Designing a minibinder against a pentapeptide repeat protein

How does a helical binder grip a surface where aromatic rings lie among polar and charged groups? This site on a pentapeptide repeat protein from Magnetococcus poses that problem. Covering its phenylalanines calls for nonpolar side chains, while the neighboring glutamines, glutamates and arginines need polar partners or continued access to water. None of the binders here has been made or tested, and both structures and outcomes are computed.

Target sequence: MKERFESREALLEAHGKDGSLKDCELSFLDLSGLDLSGLDLSGSTISGTFLKGTNLTGCDLNSIFVQESDFAGAIMAKADMHNTFFQRTTLDKVNMDGCNLTHTRILLCDVIGATFRSANITVGDLQGSDLSQCDFTGATLERATIRDATIEGTIFHDCNLQGLDMRKTNLHDATYKNVQGAGALFYGKSPWDGQKTDEVDIDKKLPVFDGE

Starting binder, 71 residues: MSDSEFLLEIIANLVAFAIESGASPEVIAELERGLKRAEEVVKTFPDEEAVDLALEISRAIVRRIRDERRR

The target presents T45, S47, F65, Q67, F85 and Q87 on strands, and M1, R4, E25, F28, G48, E68 and R88 on loops. The binder meets them with helices 1 and 3. Its F6, L7, I10 and L55 gather around target F65, and its L14, F17, V62, I65 and R69 around target F28. Each mutant is built from the best design so far, the incumbent, and compared with it.

For the binder carrying S58->Q, predicted association is strongly disfavored relative to the starting design. Serine 58, on helix 3, hydrogen bonds to target Q67. Glutamine can also form hydrogen bonds, but it is longer and may not fit. The mutant has no reliable modelled pose, so crowding is only an inference.

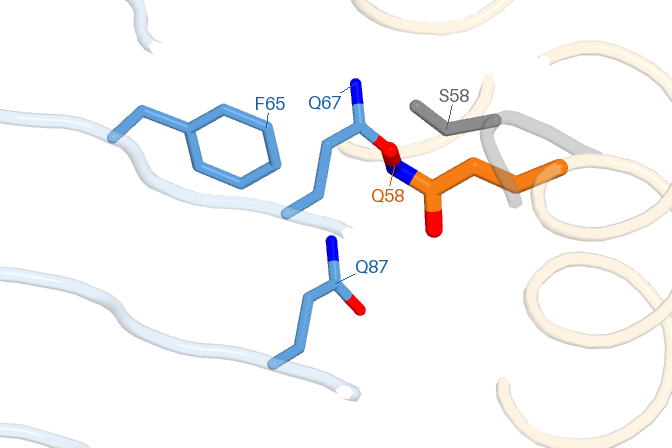
S58->Q near target F65, Q67 and Q87, with the old side chain in gray, the new one in orange and target residues in blue. The close-ups each come from a single predicted structure, whose polar contacts are dashed; the description keeps to bonds found in a majority of the models.

Introducing F17->N is expected to leave binding about the same. On helix 1, the phenylalanine lies against target R4 and F28, whereas asparagine touches only R4. The aromatic ring therefore appears dispensable, but a tie does not displace the incumbent.

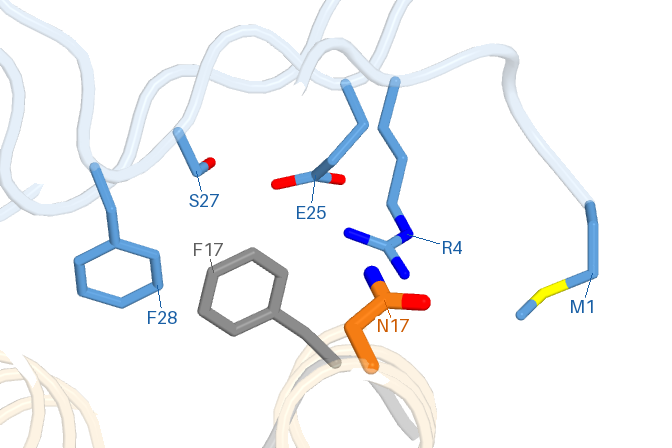
F17->N with target M1, R4, E25, S27 and F28.

V62->I is predicted to make a worse binder. Valine 62, on helix 3, nestles among target F28, S47, Q67 and E68. Isoleucine adds just one carbon, which suggests little spare room here, although the mutant cannot be placed on the target with confidence.

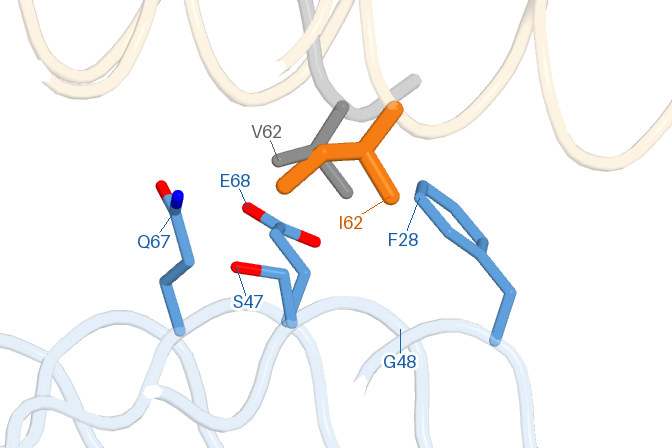
V62->I among target F28, S47, G48, Q67 and E68.

E20->A/S58->H seems to diminish computed affinity greatly. It removes both the salt bridge from helix 1 to target R4 and the serine hydroxyl that bonds to target Q67. With two substitutions and no dependable structure, this mutant alone cannot tell us how the loss divides.

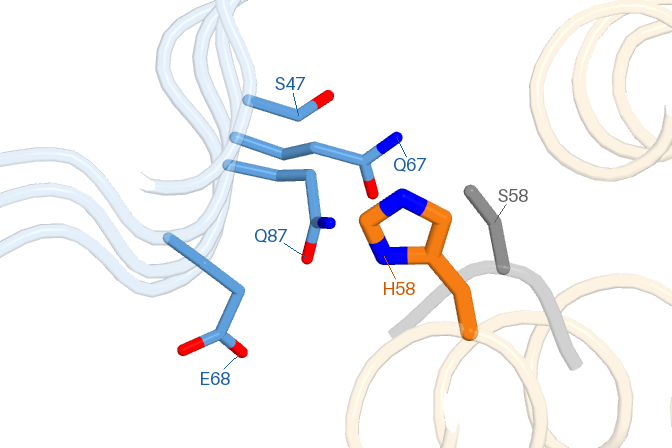
The S58->H substitution of the pair, with target S47, Q67, E68 and Q87.

Predicted affinity for R59->Q stays about the same. Arginine 59, on helix 3, rests against target E68 and R88, bringing two positive charges close together. Glutamine removes that repulsion and hydrogen bonds to both residues. These attractive-looking contacts bring no clear gain, perhaps because the charge attraction to E68 also goes, and the incumbent stands.

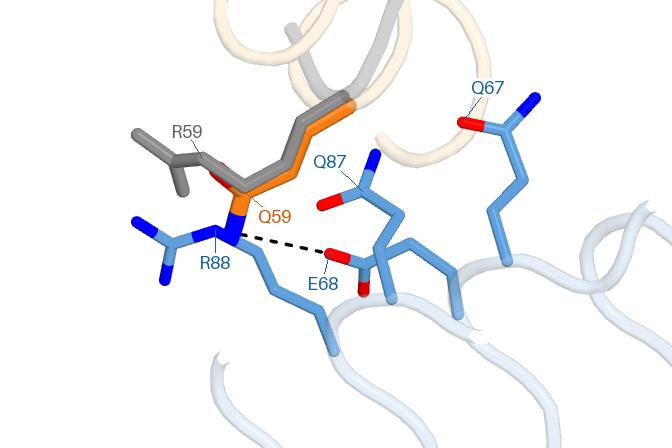
R59->Q beside target Q67, E68, Q87 and R88.

Against the target, L14->A/F17->Y is modelled to perform worse than the incumbent. Both original helix 1 residues touch target F28. Alanine offers less nonpolar surface than leucine, and tyrosine adds a hydroxyl that needs room. Either could matter, and the mutant's placement is too uncertain to decide.

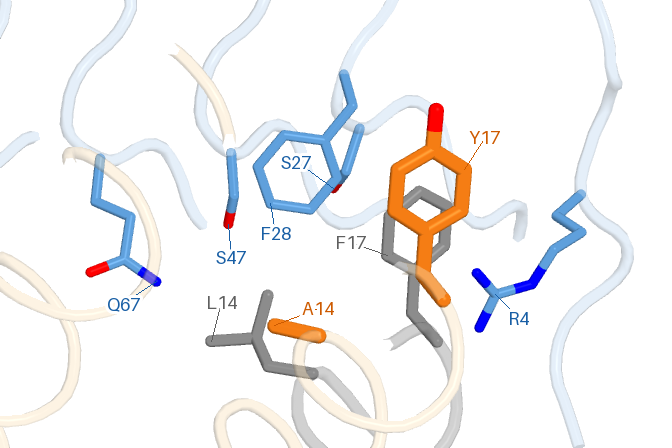
L14->A/F17->Y with target R4, S27, F28, S47 and Q67.

With L14->F, computed association is disfavored relative to the incumbent. Leucine 14 contacts target F28, and one might imagine a second ring stacking there. No trustworthy pose emerges, however, and the large, rigid ring may fit less well than leucine.

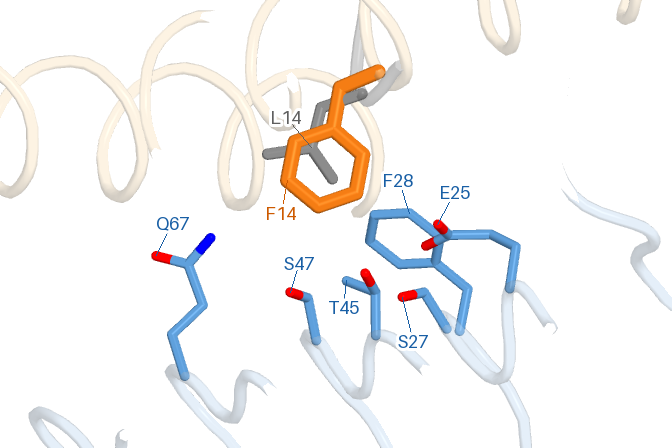
L14->F near target E25, S27, F28, T45, S47 and Q67.

Introducing F17->I is predicted to raise binding. Isoleucine keeps the contacts with target R4 and F28 and adds one with E25. A compact, branched hydrocarbon plausibly fits these loops better than a flat ring, while reaching F28 as asparagine does not. This mutant becomes the incumbent.

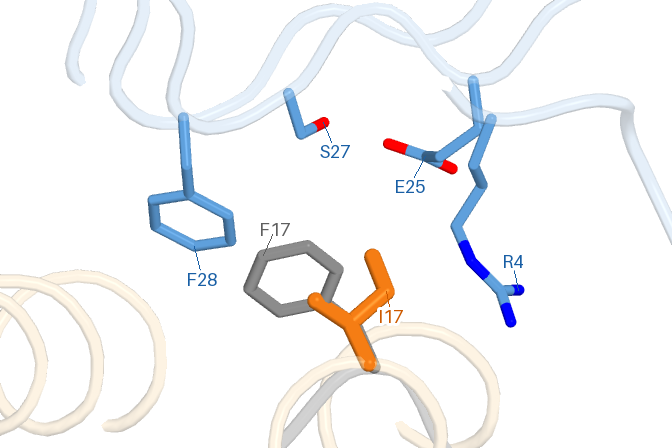
F17->I with target R4, E25, S27 and F28.

S58->H alone gives what is predicted to be a far worse binder, with no well-defined pose. Replacing the serine that bonds to target Q67 is thus enough for a large loss, even with binder E20 intact.

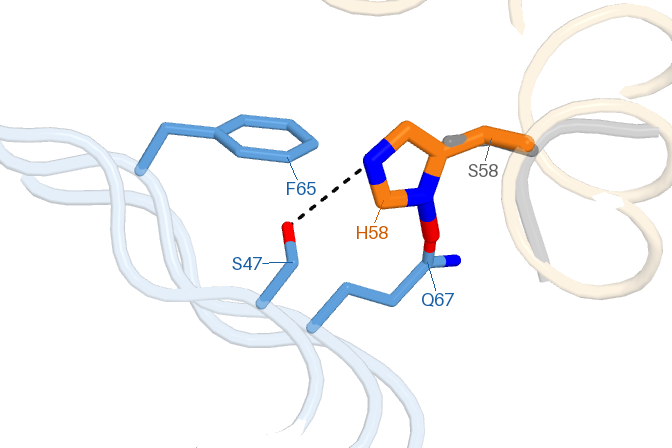
S58->H beside target S47, F65 and Q67.

R63->L seems to leave modelled affinity intact. Arginine 63, on helix 3, forms a salt bridge with target E68, which leucine only grazes. Surface salt bridges often contribute little because water also solvates the separate charges well, and that may apply here. The incumbent keeps its arginine.

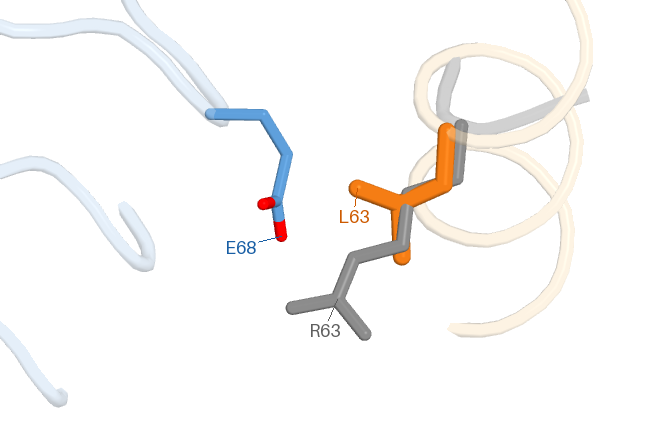
R63->L next to target E68.

Predicted affinity for S58->R falls sharply. A long, charged side chain replaces the small partner of target Q67, and the binding arrangement becomes uncertain. As with glutamine and histidine, excess size is a reasonable explanation.

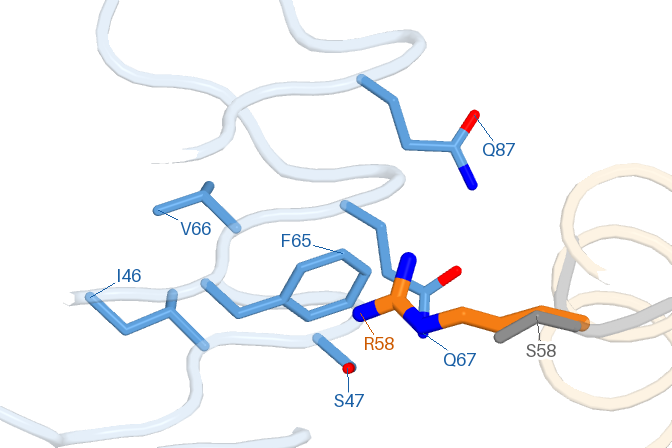
S58->R laid onto the earlier design's pose, with target I46, S47, F65, V66, Q67 and Q87.

Against the target, N13->D/R66->L is computed to perform better than the incumbent. On helix 1, asparagine 13 has no steady contact, while aspartate touches target M1, though it sits near the like charge of target E25. On helix 3, leucine 66 retains arginine's packing against target F28 and G48, but gives up target F50 and a hydrogen bond to the E68 backbone. Elsewhere, binder D3 loses its salt bridge to target R105, and binder L55 its backbone hydrogen bond to target Q87.

The contacts do not readily explain this gain. Leucine may be a better nonpolar neighbor for the target's F28, or the M1 contact may help, but neither substitution is tried alone. Both are carried forward.

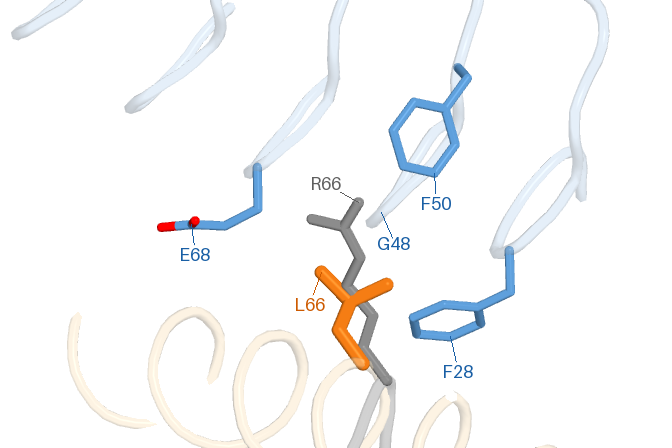
The R66->L substitution of the pair, with target F28, G48, F50 and E68.

For the binder carrying L14->H, predicted association is on par with the incumbent. Histidine still touches target F28 and adds hydrogen bonds to target E25 and S27. Meanwhile, target Q67 gains a backbone hydrogen bond from binder L55 and loses contact with binder V62. The new bonds may merely repay the cost of taking polar groups out of water. Leucine stays.

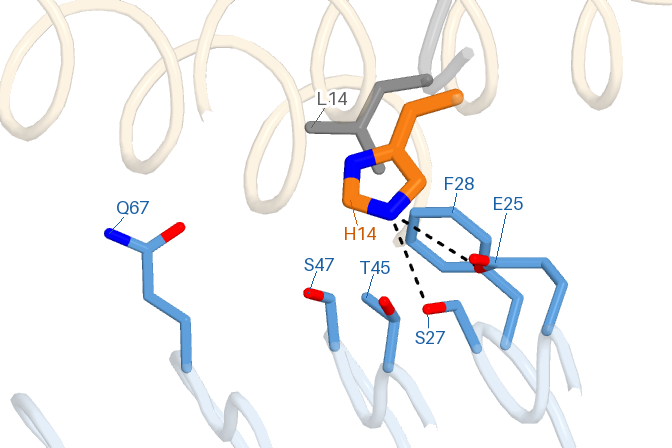
L14->H among target E25, S27, F28, T45, S47 and Q67.

S58->H, made in the present incumbent, seems to diminish predicted affinity severely. This time we have a structure to read. Histidine hydrogen bonds to target S47 and Q67 and presses against F65 and Q67. Yet binder I17, L55 and V62 lose their packing with target F28, Q87 and Q67, respectively. The larger side chain apparently props the surfaces apart, so good local contacts come at the expense of the wider interface.

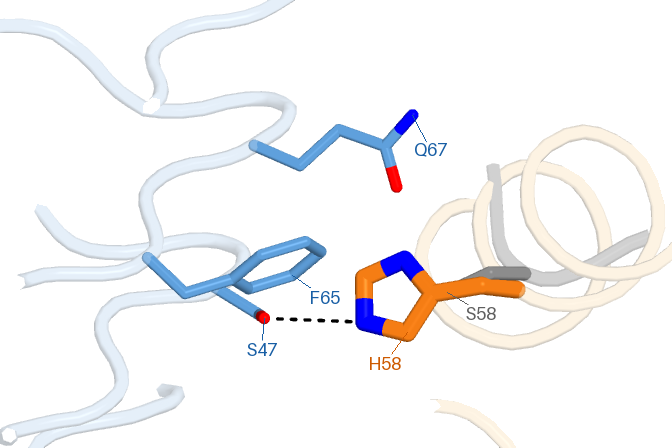
S58->H with target S47, F65 and Q67.

L14->S/R69->A is expected to be a worse binder. Serine 14 still touches target F28, but has little nonpolar surface to offer. Arginine 69, on helix 3, lies against that same residue and hydrogen bonds to its backbone, whereas alanine makes no lasting contact. Poorer coverage of F28 is a likely cause, though we cannot assign it to one substitution.

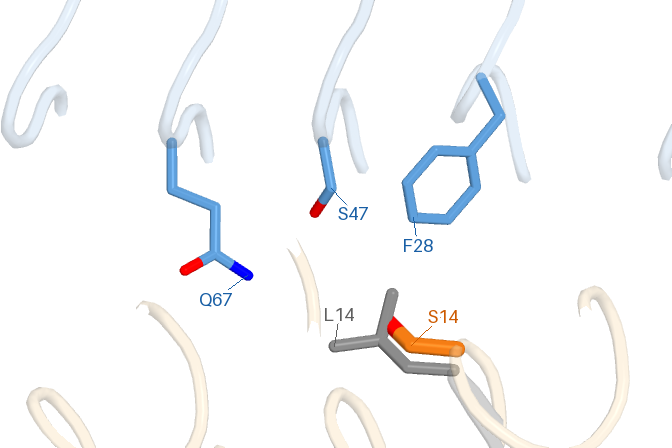
The L14->S substitution of the pair, with target F28, S47 and Q67.

Introducing R59->S is predicted to raise binding. In the incumbent, arginine 59 forms a salt bridge with target E68 but also lies against the positive R88. Serine keeps contact with E68, hydrogen bonds to it and no longer touches R88. Binder L55 regains its backbone hydrogen bond to target Q87, although binder R63 now sits near the charge of R88. Since glutamine only ties in an earlier background, small size may matter as well as neutrality. The substitution is kept.

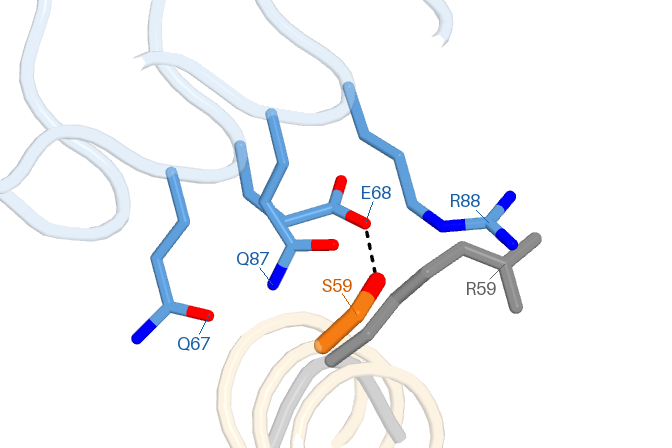
R59->S beside target Q67, E68, Q87 and R88.

The best design overall carries N13->D/F17->I/R59->S/R66->L. It is predicted to bind far better than the start, and its interface is modelled with confidence.

Final sequence: MSDSEFLLEIIADLVAIAIESGASPEVIAELERGLKRAEEVVKTFPDEEAVDLALEISSAIVRRILDERRR

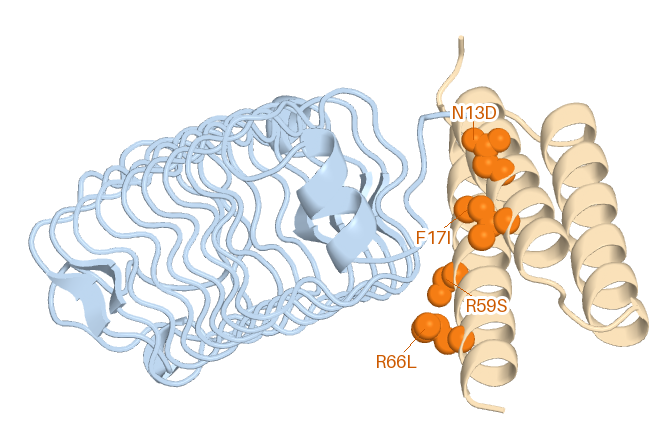
The whole final complex, with the target in pale blue, the binder in pale orange and the side chains that differ from the start as orange spheres.

The predictions favor a binder that covers two aromatic patches. Binder F6, L7, I10 and L55 cover target F65, although no mutant probes them. Binder L14, I17, V62, I65, L66 and R69 surround target F28. Among the residues tried, isoleucine is preferred at 17, valine at 62, and a medium-sized leucine or histidine at 14. The support for D13 and L66 applies only to the pair.

On the polar part of the site, the predictions favor small hydrogen-bonding side chains, with serine at binder position 58 facing target Q67 and serine at 59 facing target E68. The salt bridge from position 63 appears optional. They disfavor phenylalanine at 14, isoleucine at 62, trimming 14 and 69 together and, most strongly, a bulky side chain at 58.